Scientist: Our target is a RelE/ParE family toxin from a type II toxin-antitoxin system of Segatella copri.

Its sequence is: MEIKITWSTLAKQQLKDIGQYVADNFGERTANKSLERIVKKVNSLYVFPESGSFDKKYSTDSYTVRHLTIHPNVVYYIQFANQITIMAVAHEKQSPQTVSSMITRFIEHHTK

The starting design, an 86-residue minibinder, is: SEEEKALGLIIIEILMLGNPDEDMKELIYIYYTSESFEEKVKRIKENKGKVLKVLEELLKNKENSFLDEEELKETVKIVKKIIEEN

Structure prediction before any mutation:
């Protein structure tokens, strides 16, 4: 019924890294705005939980994996029923192998 | 600035909760309807009691906190200092 969103430890660290990088290169005001854009886009999932692009490779009958793009970043999330977990916030140019490792590691660690 | 960074981080902490209370919504409203950092500071000082309550609530809520405990305490300290200045 009501959507719940949780952020993984990896995703939080990735947000911190993004904020630090943007602050170092473009200033603190720009860094705050960059983080706000990402978090606000993720918060749209409370209303439109299926709005992200479907990632068939990682999805099963039990849960779906999707991603949202907020250039230059990509947010990967997993949904089980009304529960959404933000697994990772990656750069759009990260290799498919790196992305796959982050997603599969999360799934292995958080499935019984 | 350090102060502008700290206030922005508090807003991000609130946004990541996903279910803000009325005092948190008021702080978000002030932040996004103020045109300058000086105006933001003026308005949070005018609402010092609500802002202090929000800061204390964020310190209690660990699960979705963007910052770790030490980082959050330092950020809260900076914002408290802002609202206590003349």
């Amino acid at each position: 019924m009501e959507i719940k969103i949780t952020w993984s430890t990896l995703a939080k660290q990735q947000l911190k890294d993004i904020g630090q990088y943007v602050a170092d290169n473009f200033g603190e005001r720009t860094a705050n705005k960059s983080l706000e854009r990402i978090v606000k886009k993720v918060n749209s999932l409370y209303v439109f939980p299926e709005s992200g692009s479907f990632d068939k490779k990682y999805s099963t009958d039990s849960y779906t994996v999707r991603h949202l793009t907020i250039h230059p970043n990509v947010v990967y999330y997993i949904q089980f029923a009304n529960q959404i977990t933000i697994m990772a916030v990656a750069h759009e140019k990260q290799s498919p192998q790196t992305v796959s490792s982050m997603i599969t590691r999360f799934i292995e660690h958080h499935t019984k | 600035s350090e102060e502008e960074k700290a206030l922005g981080l508090i807003i991000i902490e609130i946004l990541m909760l996903g279910n803000p209370d009325e005092d948190m919504k008021e702080l978000i409203y002030i932040y996004y309807t103020s045109e300058s950092f000086e105006e933001k500071v003026k308005r949070i000082k005018e609402n010092k009691g609500k802002v202090l309550k929000v800061l204390e609530e964020l310190l209690k809520n660990k699960e979705n906190s963007f910052l770790d405990e030490e980082e959050l305490k330092e950020t809260v300290k900076i914002v408290k200092k802002i609202i206590e200045e003349n």

What is the site like?

Colleague: It is mostly helical, with the target's hydrophobic W7, L15, L35 and V39 among polar residues such as K12, K16, E28, N32 and E36. All structures and effects on binding here are computed, not measured.

Scientist: The starting design is our first baseline. What do the replacements E4K and L15A do in its first helix?

Colleague: E4 forms a salt bridge with target R29 and a backbone hydrogen bond with target N32, while binder L15 has a backbone hydrogen bond with target N43. The modelled interface deteriorates sharply, and the binder has no reliable placement. Either the reversed charge or the lost leucine bulk could be responsible.

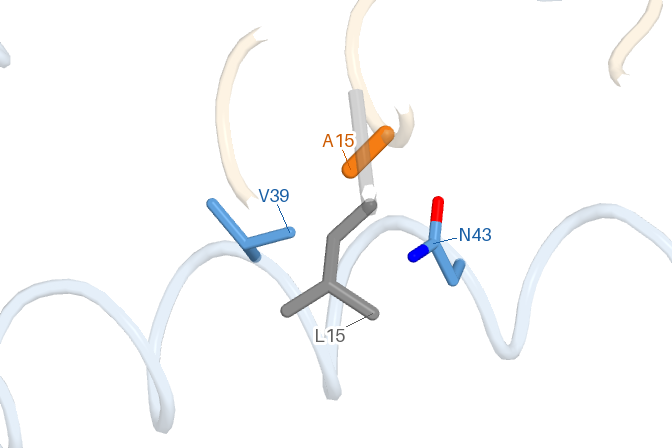
L15A near target V39 and N43, with the old side chain gray, the new one orange and target residues blue. These views use one predicted model apiece and draw its polar contacts as dashes; a bond that most other predictions lack is treated as absent in the text.

Scientist: What about S1N with S65Y?

Colleague: These loop serines make backbone hydrogen bonds with target E28 and K12, respectively. The modelled interface deteriorates. N1 only grazes E28, Y65 keeps its bond, and binder F66 gains a backbone hydrogen bond with target K16. Losing the bond at position 1 may matter, but neither replacement is isolated.

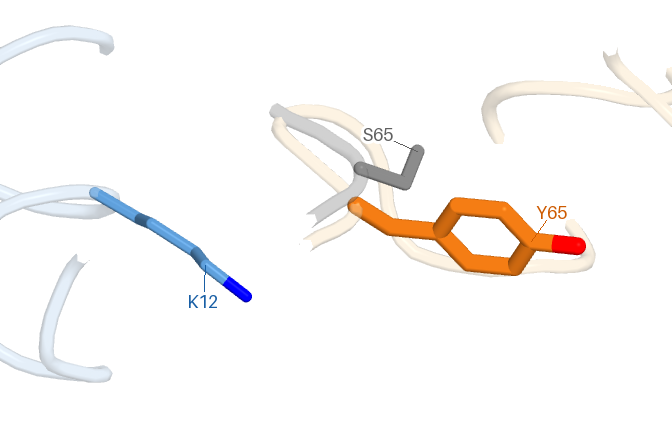
S65Y beside target K12.

Scientist: And K5R with L9Y, in the first helix?

Colleague: K5 rests against target E28, and L9 just brushes target N32. The modelled interface improves, so both replacements enter the baseline. R5 adds a salt bridge with E28 and Y9 lies against target L35, although binder E4 loses its bridge to target R29. Charge pairing and a ring covering hydrophobic surface could both help.

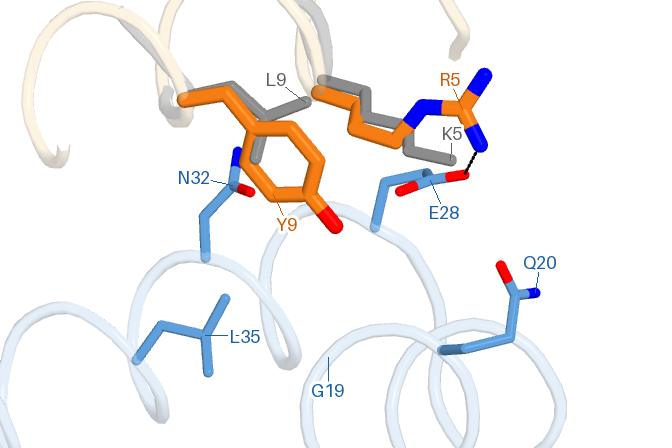
K5R and L9Y with target Q20, E28, N32 and L35.

Scientist: How does the round with L15K and D68N go?

Colleague: Binder L15 leans on target K40 besides bonding to N43, and loop residue D68 skims target K16. Here the modelled interface deteriorates. N68 still skims K16 and K15 keeps the backbone bond, but binder positions 15 and 32 both stop packing against K40. Repulsion between the neighboring lysines is a plausible cause.

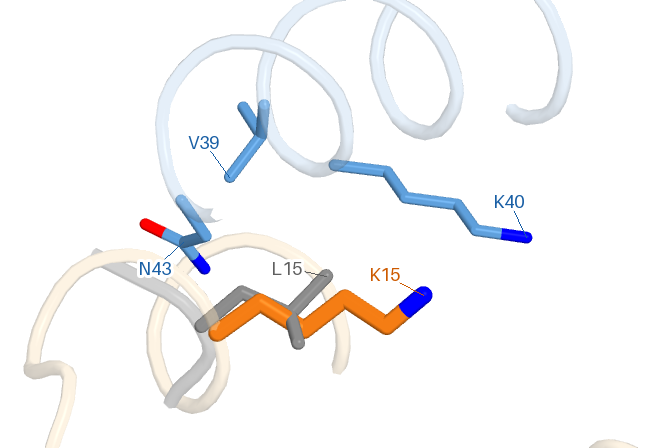
L15K with target V39, K40 and N43.

Scientist: What happens with I12N and M16Y?

Colleague: In the first helix, I12 contacts target L35 and E36, and M16 nestles among target W7, L15 and V39. The modelled interface deteriorates greatly, leaving no dependable arrangement to inspect. A polar amide may suit this greasy patch poorly, or the tyrosine may crowd it.

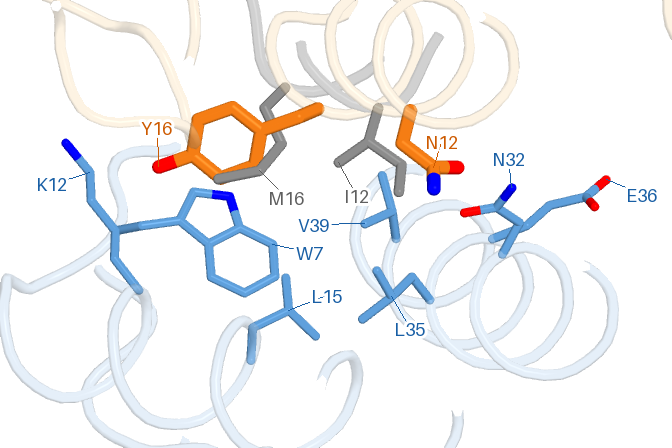
M16Y and I12N with target W7, L15, L35, E36 and V39.

Scientist: And Y32A alone?

Colleague: Y32, in the second helix, hydrogen-bonds to target E36 and lies against E36 and K40. The modelled interface improves, and A32 joins the baseline. The alanine makes no lasting contact with the target, so the contacts don't explain the gain.

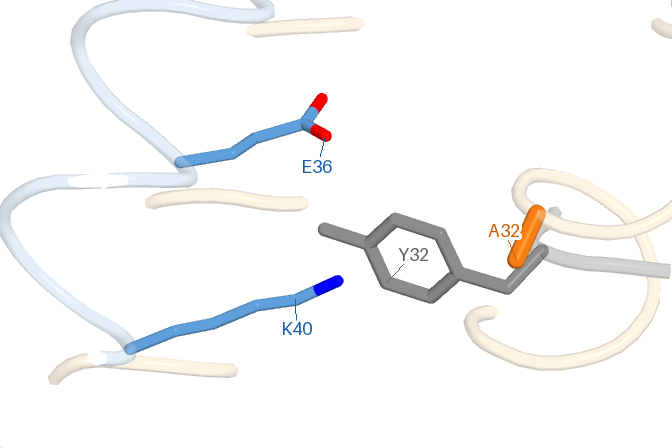
Y32A near target E36 and K40.

Scientist: What does E35Q do?

Colleague: Binder E35 sits in a loop with no persistent target contact. The modelled interface is essentially unchanged, and the baseline keeps E35. Glutamine doesn't engage the target either, suggesting that this charge matters little.

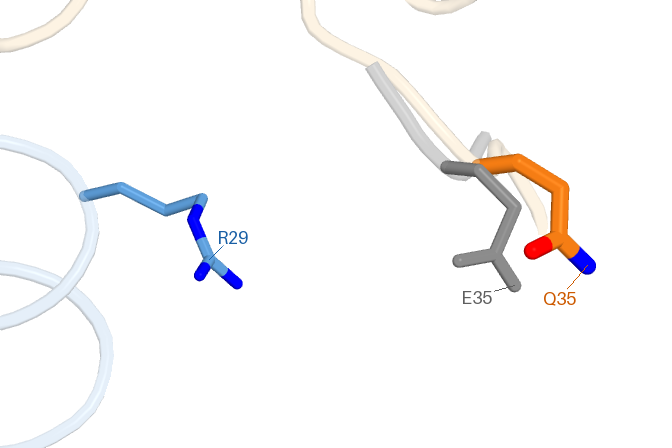
E35Q with target R29.

Scientist: How about L17P with E71R?

Colleague: L17, in the first helix, lightly touches target Y46, and E71, in the fourth, forms a salt bridge with target K16. The modelled interface deteriorates severely. P17 gains a backbone hydrogen bond with Y46, and binder I11 and Y31 meet target E36, but R71 loses the bridge. That loss, or proline distorting the helix, may outweigh the additions.

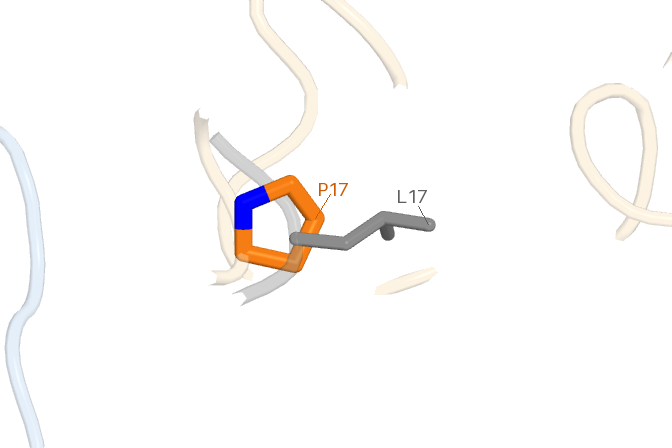
L17P, with no target residue near enough to draw.

Scientist: What comes of M16I and K62R?

Colleague: M16 touches target W7, L15 and V39, while loop residue K62 has no regular partner on the target. The modelled interface holds about level, and neither is kept. I16 retains W7 and V39, R62 stays unengaged, and binder F66 picks up target K12. Another aliphatic side chain seems tolerable at position 16.

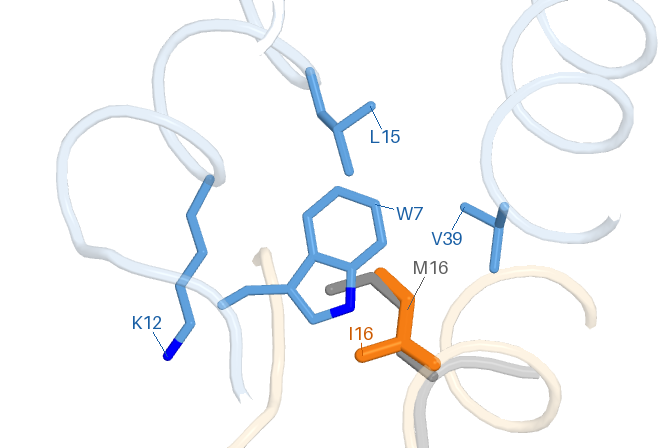
M16I among target W7, K12, L15 and V39.

Scientist: And the loop replacements S1H and N64K?

Colleague: S1 now only grazes target E28, and N64 hydrogen-bonds to the backbone of target I5. With this pair the modelled interface improves, and both are carried forward. H1 still grazes E28, while K64 gives up the bond and brushes target K12. Binder F66 and L67 gain packing against target K12 and K16, respectively, so the loop may settle better, though neither replacement can be credited alone.

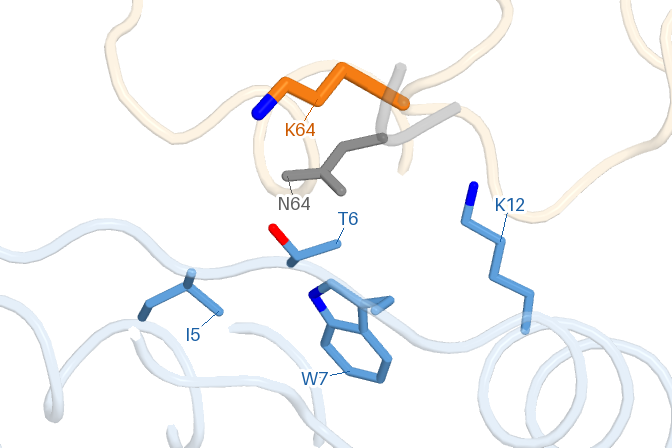
N64K with target I5, T6, W7 and K12.

Scientist: In that loop, what do K64W and F66Q do?

Colleague: K64 brushes target K12, whereas F66 fits among target K12, L15, K16 and L35. The modelled interface deteriorates drastically, and the binder's position becomes uncertain. Exchanging a well-surrounded ring for a polar amide is the likelier cause, but the tryptophan may contribute.

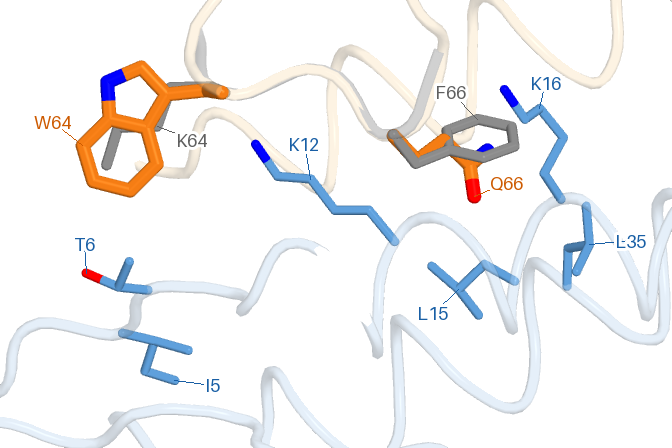
F66Q and K64W, laid onto the earlier design's pose, with target K12, L15, K16 and L35.

Scientist: What about Y9L with M16F?

Colleague: Y9 covers target L35, and M16 meets target W7, L15 and V39. This round, the modelled interface deteriorates greatly. L9 merely skims target N32, and F16 trades target V39 for K12. Binder D68 gains a salt bridge with target K16, while binder E4 and L67 lose packing. Poorer coverage of the hydrophobic patch, from either replacement, may explain it.

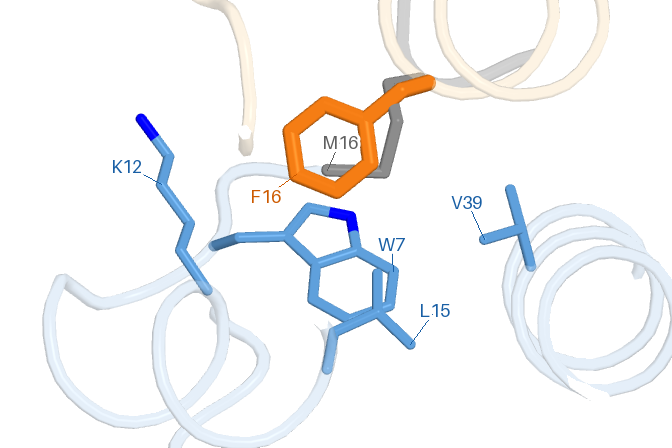
M16F among target W7, K12, L15 and V39.

Scientist: How does I12L fare by itself?

Colleague: I12 lies against target L35 and E36. The modelled interface deteriorates sharply. Leucine keeps both contacts and adds target V39, yet binder Y9 and F66 both come off target L35. Isoleucine branches closer to the backbone, and that shape may be what lets its neighbors fit around L35.

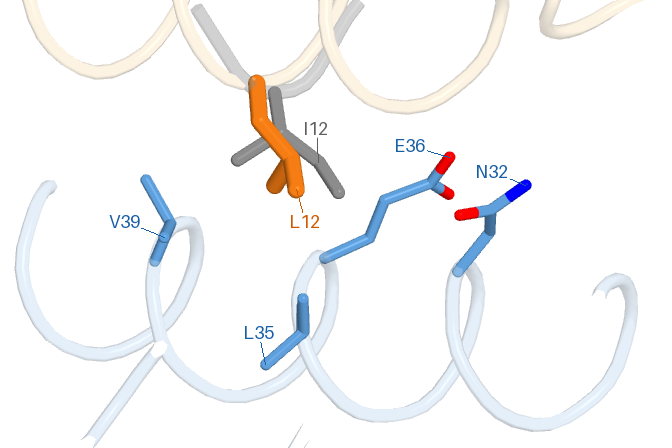
I12L with target N32, L35, E36 and V39.

Scientist: And R5N?

Colleague: In this baseline, R5 hydrogen-bonds to target Q20 as well as packing and pairing charges with target E28. The modelled interface deteriorates by a wide margin. N5 touches and hydrogen-bonds to E28, without the bridge or the Q20 bond. Binder E4 swaps target E28 and N32 for a bridge to R29, and binder Y9 leaves target L35. Arginine's reach and charged tip probably steady this end of the helix.

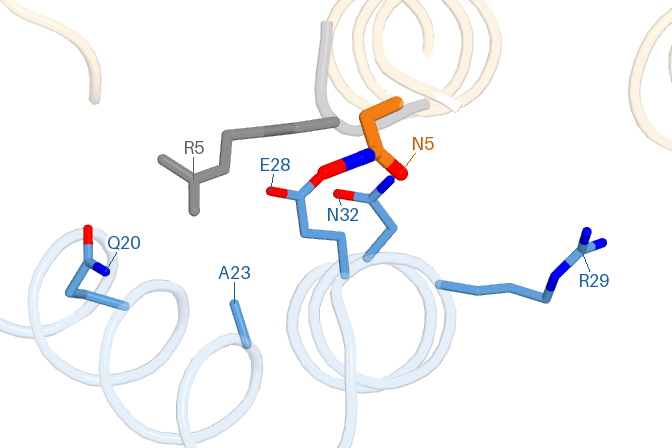
R5N with target Q20, E28, R29 and N32.

Scientist: What follows from I12K and L15W?

Colleague: I12 contacts target L35 and E36, and binder L15 rests on target V39 and K40 while bonding to N43. The modelled interface deteriorates heavily. Both new residues keep those partners. The lysine adds packing and a hydrogen bond to the backbone of target N32, and the tryptophan adds packing against N43. However, binder E4, Y9 and L67 lose packing, so the larger side chains may unseat the surrounding interface.

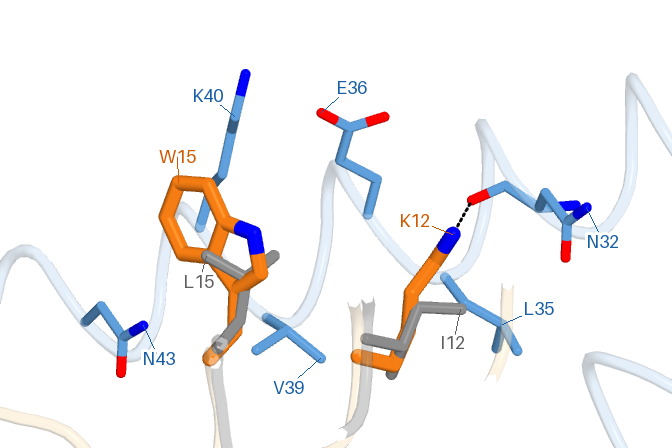
I12K and L15W with target N32, L35, E36, V39, K40 and N43.

Scientist: What does L67I do?

Colleague: Loop residue L67 leans on target K16. The modelled interface stays much the same, so the baseline keeps leucine. I67 preserves the contact, though binder S65 loses its backbone bond with target K12. Either branched shape apparently serves here.

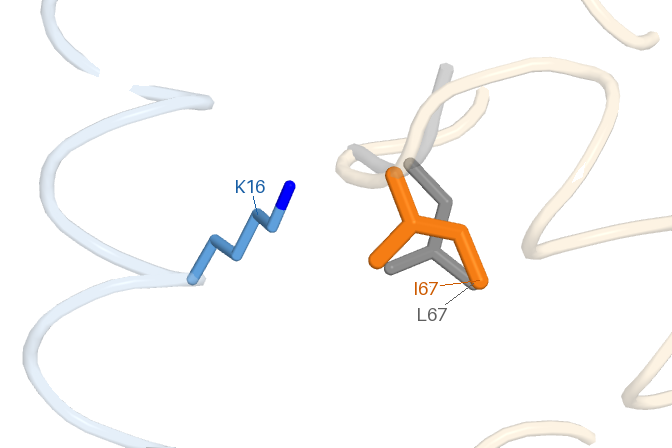
L67I beside target K16.

Scientist: And G8N, in the first helix?

Colleague: G8 scarcely reaches target N32. With asparagine there, the modelled interface deteriorates. N8 presses against N32, while binder E4 loses its backbone bond to that residue and binder Y9 leaves target L35. Having no side chain probably lets the helices approach closely.

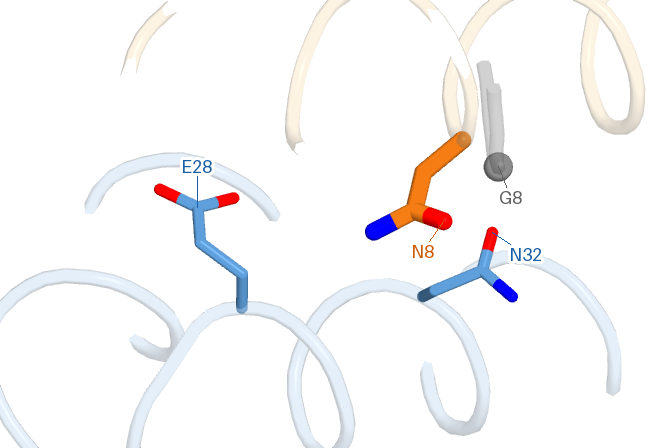
G8N near target E28 and N32.

Scientist: What about Y9L on its own?

Colleague: Y9 sits against target L35. The modelled interface deteriorates steeply. L9 only brushes target N32, binder E4 and R5 lose their packing and salt bridge, respectively, with target E28, and binder S65 loses its bond with target K12. The ring seems to help seat the whole binder. This replacement could also account for the earlier result with M16F, leaving phenylalanine's own effect unknown.

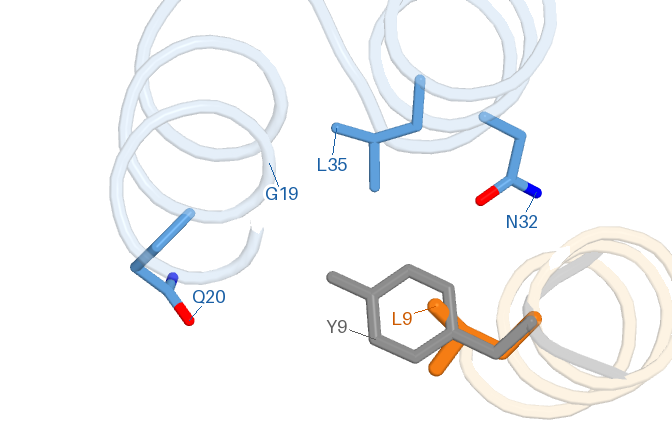
Y9L with target G19, Q20, N32 and L35.

Scientist: How does the round with G8L and I12H go?

Colleague: G8 grazes target N32, and I12 meets target L35 and E36. The modelled interface deteriorates severely, and no trustworthy placement emerges. Crowding at position 8 and a mismatched shape at 12 would both fit the single replacements, but their shares can't be separated.

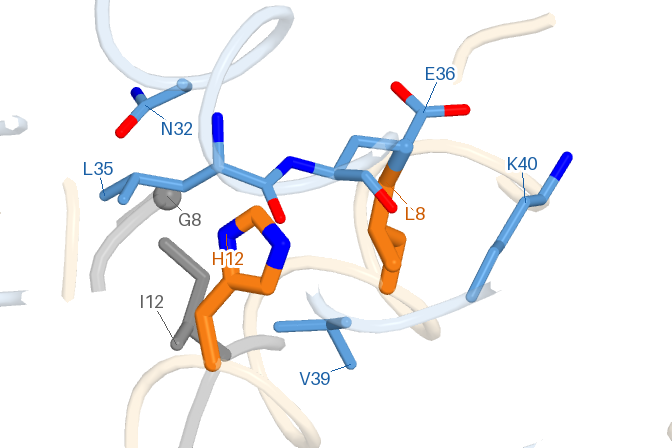
I12H and G8L with target N32, L35, E36, V39 and K40.

Scientist: Which design comes out best overall?

Colleague: The one carrying S1H, K5R, L9Y, Y32A and N64K. Its modelled interface improves greatly on the start and is predicted with confidence.

Its sequence is: HEEERALGYIIIEILMLGNPDEDMKELIYIYATSESFEEKVKRIKENKGKVLKVLEELLKNKEKSFLDEEELKETVKIVKKIIEEN

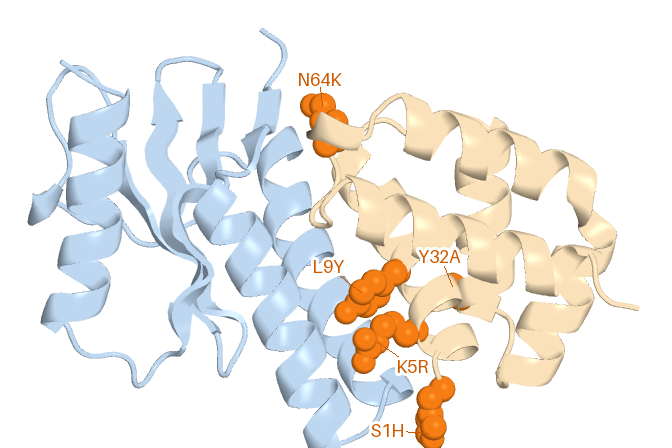
The whole final complex, with the target pale blue, the binder pale orange and side chains that differ from the start as orange spheres.

Scientist: So what does this target want from a binder?

Colleague: The predictions favor a helix and a loop meeting around target L35. On the binder's helix, single replacements support arginine at 5 for target Q20 and E28, glycine at 8 beside target N32, and tyrosine at 9 with isoleucine at 12 over target L35. Paired replacements suggest, less firmly, leucine at 15 against target V39 and K40, and methionine or isoleucine at 16 against target W7 and V39.

In the loop, they favor phenylalanine at 66 and leucine or isoleucine at 67, with glutamate at 71 nearby to pair with target K16, although 66 and 71 are never varied alone. Alanine is preferred to tyrosine at binder position 32. The changes predicted to be worth avoiding are bulk at 8, shorter side chains at 5 or 9, a different shape at 12, and possibly reversed charges at 4 or 71 or proline at 17.